Student: What can a binder grip on a surface where glycines, which offer little but backbone, lie among charged and aromatic side chains?

Tutor: That is the problem posed by this site on a Knr4/Smi1-like domain-containing protein from an unclassified Variovorax. All the structures and outcomes we discuss are computed, not measured.

Student: Here is the target: MNLEDPFRAVEEWSGCAISQPLRALLSSLGDTTVGDLAHFYAPVDLLERNETYETRTYCPGWLTIGDDGGGSAIVVAPDRWPTAVYLVGHGSMSRADFVEVAEDLREWISSDCSCRFPR

And the starting minibinder, of 94 residues: SERFSETVIVEKKDGRKVVITGELGGAGYIIIANFPDGEEIVLKLRPEEVTEELKKIMEETFKKLIKNPDKVKEIMEEKAKKHKIKIDIFFRRR

Predicted complex (target, then binder):
Amino acid sequence: MNLEDPFRAVEEWSGCAISQPLRALLSSLGDTTVGDLAHFYAPVDLLERNETYETRTYCPGWLTIGDDGGGSAIVVAPDRWPTAVYLVGHGSMSRADFVEVAEDLREWISSDCSCRFPR
Amino acid sequence: SERFSETVIVEKKDGRKVVITGELGGAGYIIIANFPDGEEIVLKLRPEEVTEELKKIMEETFKKLIKNPDKVKEIMEEKAKKHKIKIDIFFRRR
């Protein structure tokens, strides 16, 4: 019952600090879909989601913050701001397969996540 | 090593859609079904568990899901139960 900081569990598990602007943005979004396909996780769900897709194992230093509803994870470097946005298939999770879809997460969200979701 | 990824949108009898993805890659073999009510069901075979037999089972499961959009949850649960030591199932809400 230590839910005062909803990011603590995923920070401890991942070993990654989450920047204050990213924490604010994810808290503001909550569990929501932006545009047609980009689903962002509520902060309290980040650990469970990242454990499911094994982000720490396959791309340590990165954080899965959502998905496209079609098998791709939305991944960022959580300790950077502004932070670029990447997609990768859940069956890969490898940095080598990351596809950059935006240079700035906040700008991407402002555009309704309208960039392409490559496969 | 062998890799593929495929996403198919299938239509249920009631006209609502399920998005089904199958991917084999470095993180194993995963099948994800995204339902119109926001539910997500994940079947996951870890990379160390990918044998030719289990790979074929996952391939057959993916094809069966595509052909049976009204039975997606039932089929995924059945496969996880039958292969529970090797094939993991996760239920998530979008």
């Amino acid at each position: 019952m230590n839910l005062e900081d909803p990011f603590r569990a995923v920070e401890e598990w991942s070993g990654c600090a989450i920047s204050q602007p990213l924490r604010a943005l994810l808290s503001s979004l909550g569990d929501t879909t932006v545009g047609d396909l980009a689903h962002f996780y509520a902060p309290v769900d980040l650990l469970e989601r990242n454990e499911t897709y094994e982000t720490r194992t396959y791309c340590p230093g990165w954080l899965t913050i959502g998905d496209d509803g079609g098998g791709s994870a939305i991944v960022v470097a959580p300790d950077r701001w502004p932070t670029a946005v990447y997609l990768v298939g859940h069956g890969s999770m490898s940095r080598a397969d990351f596809v950059e879809v935006a240079e700035d997460l906040r700008e991407w969200i402002s555009s309704d996540c309208s960039c392409r979701f490559p496969r | 090593s062998e890799r593929f990824s495929e996403t198919v949108i299938v239509e249920k009898k009631d006209g609502r859609k399920v998005v089904i993805t199958g991917e084999l890659g470095g993180a194993g073999y995963i099948i994800i079904a995204n339902f119109p009510d926001g539910e997500e069901i994940v079947l996951k075979l870890r990379p160390e568990e990918v044998t030719e037999e289990l790979k074929k089972i996952m391939e057959e499961t993916f094809k069966k899901l595509i052909k049976n959009p009204d039975k997606v949850k039932e089929i995924m649960e059945e496969k996880a139960k039958k292969h529970k030591i090797k094939i993991d199932i996760f239920f998530r809400r979008r």

Each candidate is compared with the template, the best design so far. What does the binder substitution I32->A do?

Tutor: It gives a much poorer predicted binder. I32, on the third strand, packs against target H90. With alanine there is no reliable pose, perhaps because a methyl group cannot reach the ring.

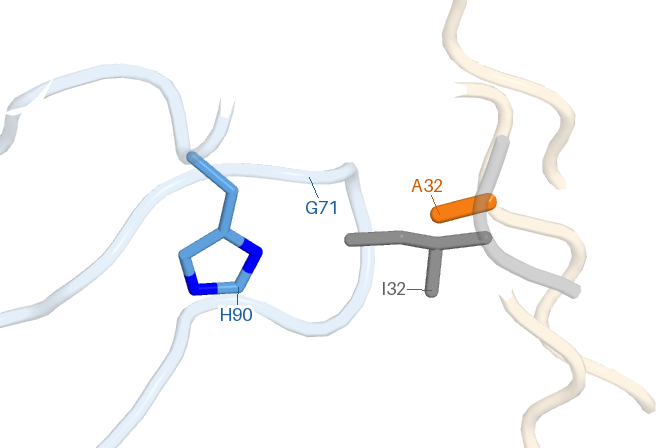
I32->A near target G71 and H90, with the old side chain gray, the new orange and target residues blue. The close-ups each come from a single predicted structure, whose polar contacts are dashed; a bond that most other predictions lack is treated as absent in the text.

Student: What about E6->L?

Tutor: The calculation strongly disfavors it. E6, on the first strand, has no lasting target contact, so the interface does not explain why the leucine version's placement is uncertain.

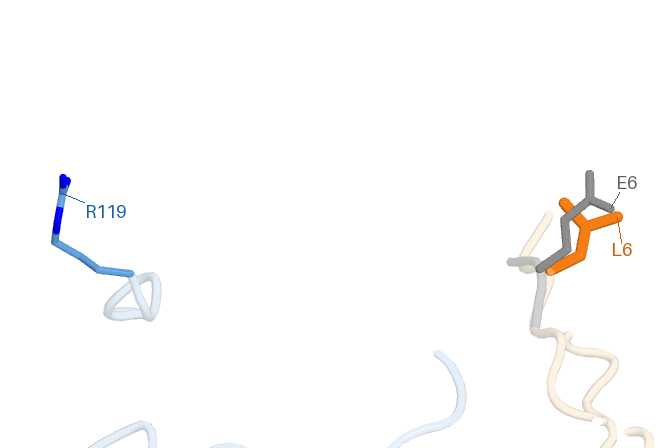
E6->L beside target R119.

Student: And E23->D?

Tutor: It underperforms badly in silico. From the second strand, E23 lies against target G89 and G91 and hydrogen-bonds to the backbone of H90 and G91. Aspartate yields no dependable pose; it keeps the charge but may be too short.

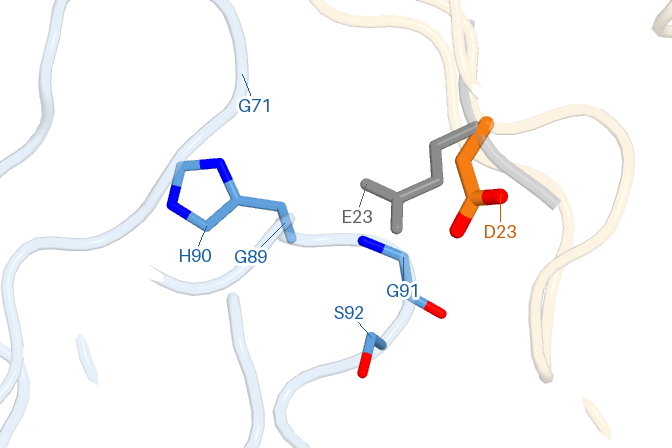
E23->D, overlaid on the template's pose, with target G71 and G89 through S92.

Student: How does R3->E with R93->K fare?

Tutor: Far worse by prediction, with no settled binding mode. Both are loop residues: R3 forms a salt bridge with target D97, and R93's backbone bonds to target R49. Reversing the charge could repel D97, but the pair does not separate the effects.

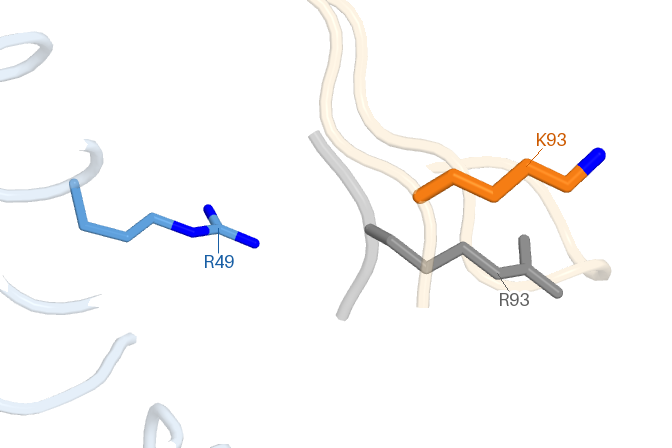
R93->K beside target R49.

Student: What happens with A27->R?

Tutor: It is heavily disfavored by the calculation. Loop residue A27 nestles against target Y58, G91 and S92, with a backbone hydrogen bond to G91. Arginine cannot be placed with confidence, which suggests limited room.

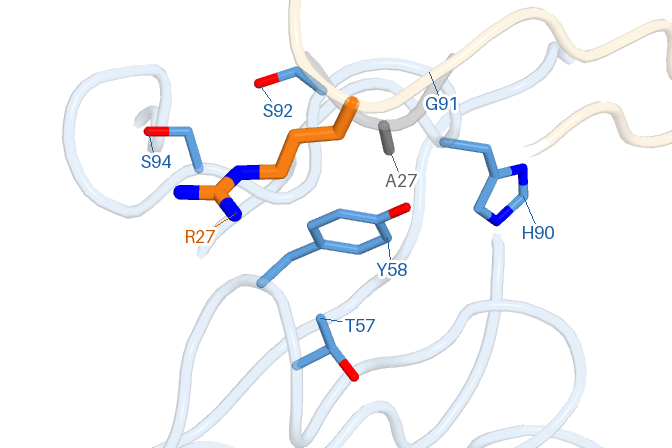
A27->R among target T57, Y58, H90, G91, S92 and S94.

Student: And G26->P with K71->N?

Tutor: That is a better predicted binder, and both substitutions enter the template. G26's backbone hydrogen bond to target G91 gives way to proline resting on S92. Proline may also stiffen the loop. Binder position 71 has no persistent target contact either way, but neither substitution can be credited alone.

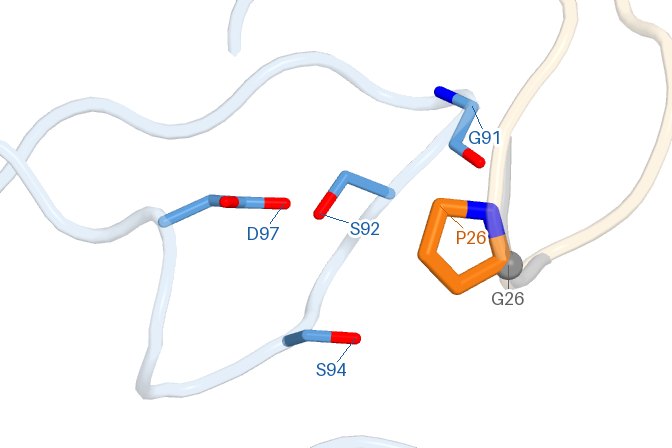
G26->P near target G91, S92, S94 and D97.

Student: What about A27->Q with R92->F?

Tutor: It greatly underperforms the new template in silico, and its pose is unresolved. Glutamine may crowd A27's spot beside target G91. Phenylalanine cannot reproduce binder R92's salt bridge to target E48 or its hydrogen bond to T52. Either could be responsible.

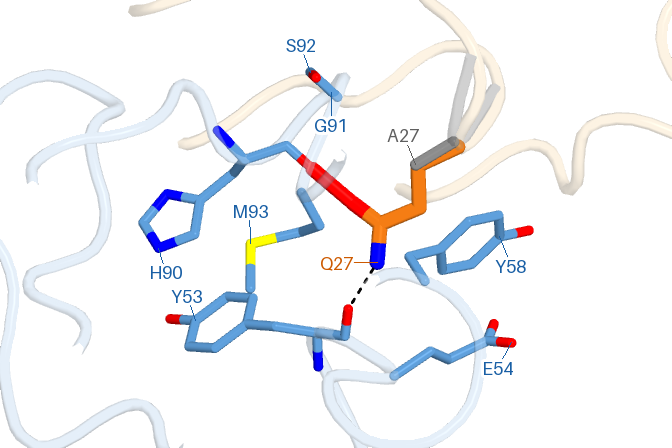
A27->Q with target Y53, E54, Y58 and H90 through M93.

Student: And A27->I with I32->V?

Tutor: A much poorer predicted binder, with no trustworthy pose. Both positions stay hydrophobic, but one adds branched bulk near target Y58 while the other shortens the side chain meeting H90. Shape may matter as much as hydrophobicity.

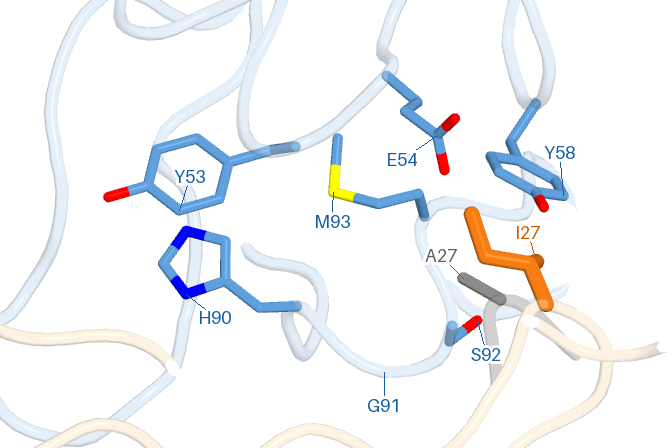
A27->I, overlaid on the template's pose, with target Y53, E54, Y58 and H90 through M93.

Student: How about G25->E with I30->N?

Tutor: The calculation disfavors it by a wide margin and finds no convincing arrangement. G25, on the second strand, only grazes target G91, while I30, on the third, leans on H90. Added bulk at the former or lost hydrophobic packing at the latter could be the cause.

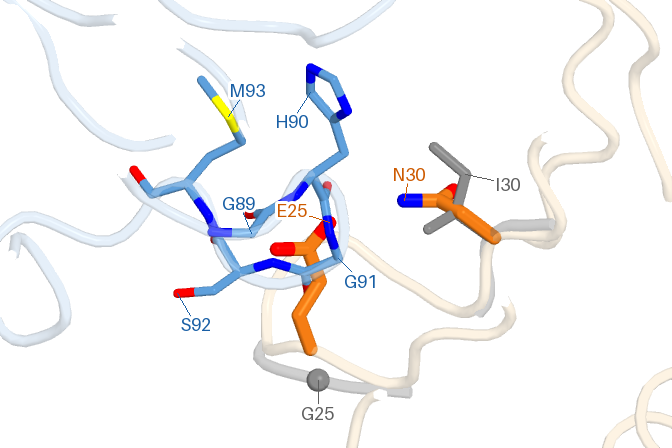
G25->E and I30->N, overlaid on the template's pose, with target G89 through M93.

Student: What does P26->Y with P47->I give?

Tutor: A far poorer predicted binder. Where proline meets target S92, tyrosine reaches S92, S94 and D97, and binder residues 25 and 26 both make backbone bonds to G91. Loop position 47 just brushes target Y58 before and after. These contacts do not explain the drop; losing the prolines might loosen the loops.

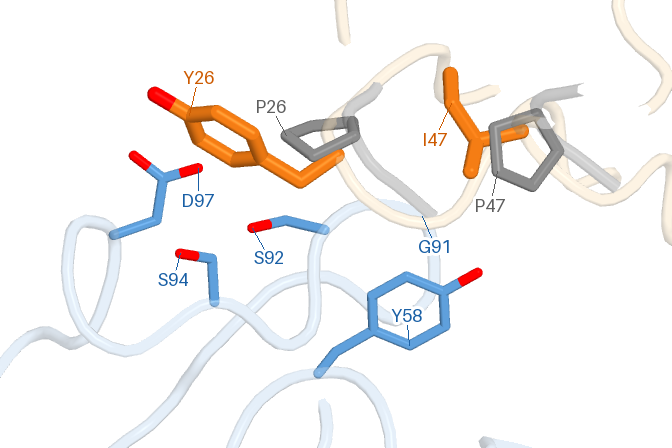
P26->Y and P47->I with target Y58, G91, S92, S94 and D97.

Student: And A27->D?

Tutor: It underperforms severely in silico, without a credible pose. A carboxylate would be costly to bury against target Y58 and G91. Arginine, glutamine, isoleucine and aspartate differ chemically but are all larger than alanine, so size is the simplest inference, though only arginine and aspartate appear alone.

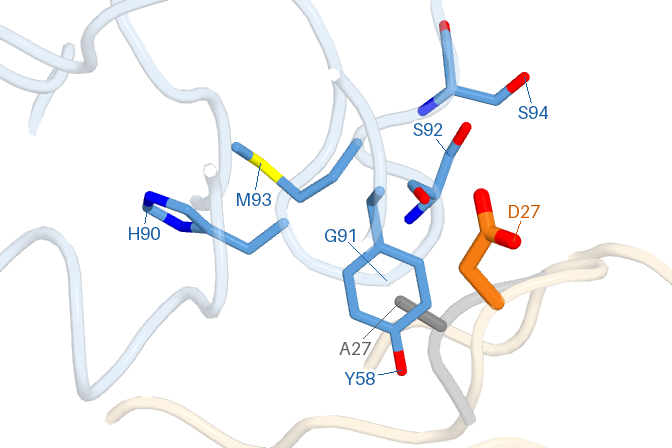
A27->D among target Y58 and H90 through S94.

Student: What about R3->N with K81->E?

Tutor: The pair is strongly disfavored by the calculation. Asparagine loses the salt bridge to target D97, while position 81, on the binder's second helix, has no stable target contact either way. Binder E23 gains a bond to the backbone of target S92, apparently without compensating.

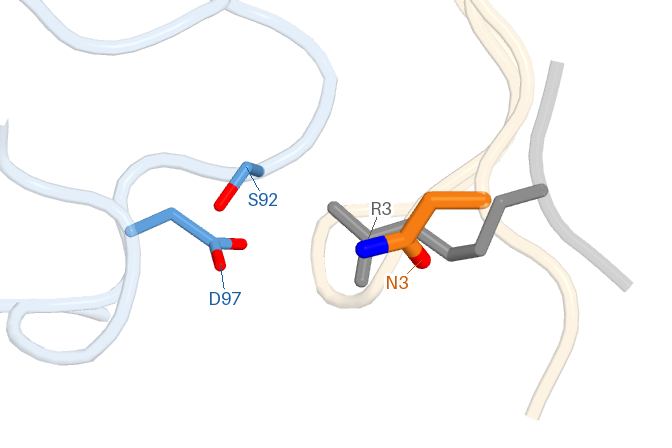
R3->N near target S92 and D97.

Student: And G25->L?

Tutor: It is a much poorer predicted binder, with its placement in doubt. Glycine's faint contact with target G91 need not mean spare room: a side chain might clash or distort the adjoining binder loop, which would fit the glutamate result too.

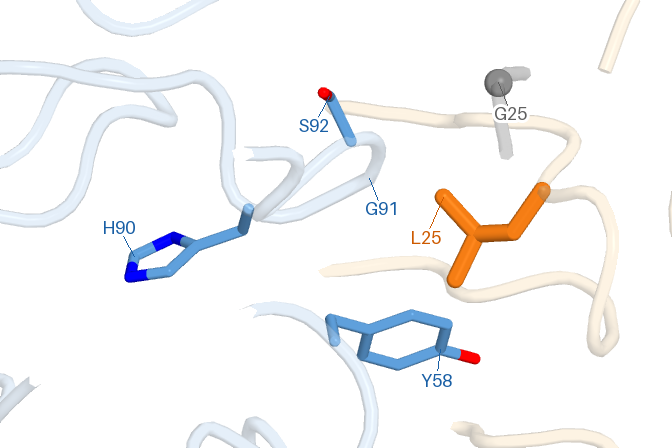
G25->L near target Y58, H90, G91 and S92.

Student: How does I30->T do?

Tutor: It underperforms in silico, plainly though not drastically. Isoleucine packs against target H90, whereas the smaller, polar threonine only skims H90 and G91. Binder E23 also loses its bond to the H90 backbone, suggesting that these contacts support each other.

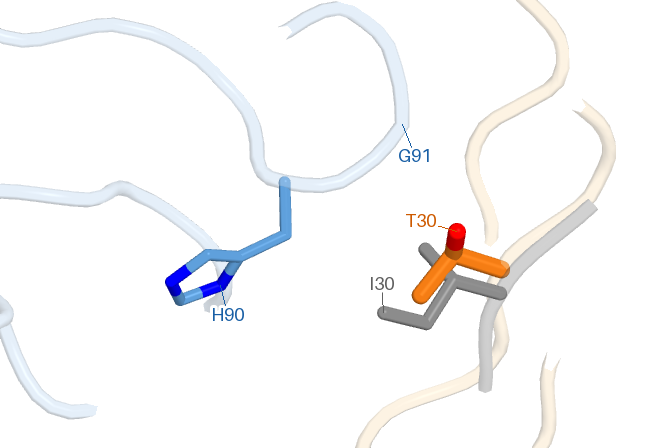
I30->T beside target H90 and G91.

Student: What about R3->G?

Tutor: The calculation disfavors it sharply. Glycine keeps no regular target contact, so the salt bridge to D97 is gone. This substitution stands alone, strengthening the inference that the missing positive charge also hurts the glutamate and asparagine candidates.

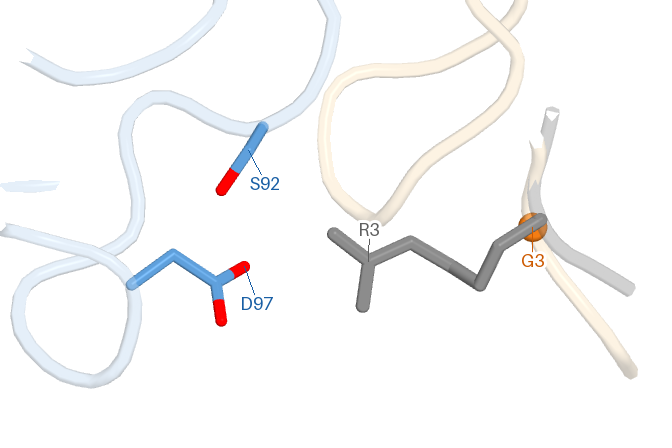
R3->G near target S92 and D97.

Student: And I87->L?

Tutor: It is a far better predicted binder and becomes the template. Neither side chain, on the fifth strand, holds a contact with the target, but the interface shifts. Binder A27 now packs on target M93, R46 on E54, and F90 on E48. Binder K44 stops packing on E54, and R92 leaves E48, salt bridge included. Leucine may repack the binder internally, though that is only an inference.

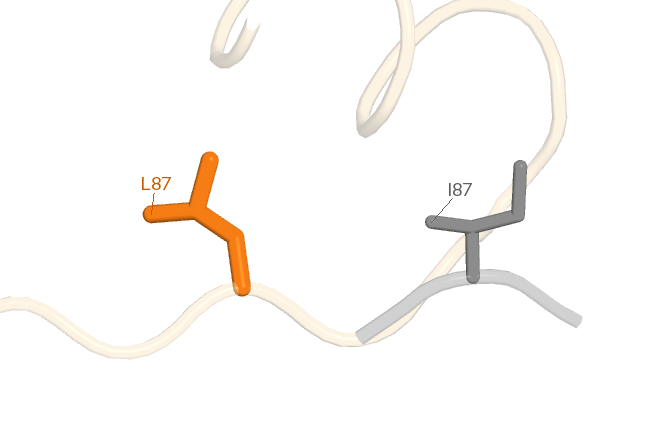
I87->L, with the old binder overlaid on the new pose and no target residue near enough to draw.

Student: Which design comes out best overall?

Tutor: The one carrying G26->P, K71->N and I87->L. It far outperforms the start in silico, and its predicted interface is confident.

Its sequence is: SERFSETVIVEKKDGRKVVITGELGPAGYIIIANFPDGEEIVLKLRPEEVTEELKKIMEETFKKLIKNPDNVKEIMEEKAKKHKIKLDIFFRRR

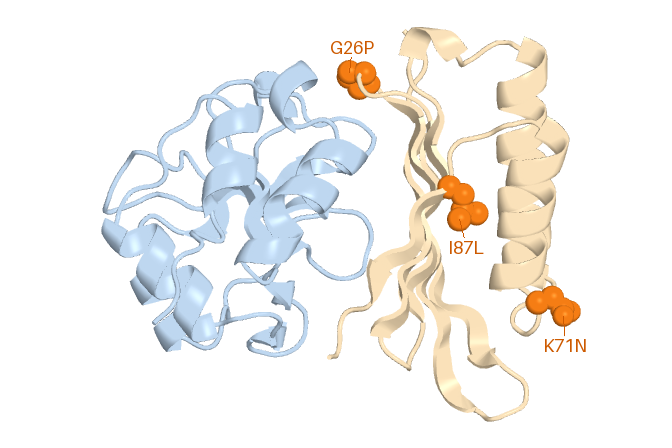
The final complex, with the target pale blue, the binder pale orange and side chains differing from the start as orange spheres.

Student: So what does this target want from a binder?

Tutor: The predictions favor a close fit around the target's G89 to M93 stretch: binder E23 reaching its backbone, isoleucines at 30 and 32 against H90, and tiny residues at 25 and 27. They favor arginine at 3 for target D97, leucine at 87, and proline at 26 together with asparagine at 71.

In the final model, binder T7 and T21 also bond to the backbone of target G70, and F90 covers target E48, R49 and T52. Salt bridges join binder E40, K44 and R92 to target R49, E54 and D67, respectively, though no candidate isolates their contributions.

The calculations argue against enlarging binder residues 25 or 27, shortening 23, 30 or 32, removing the positive charge at 3, or putting leucine at 6.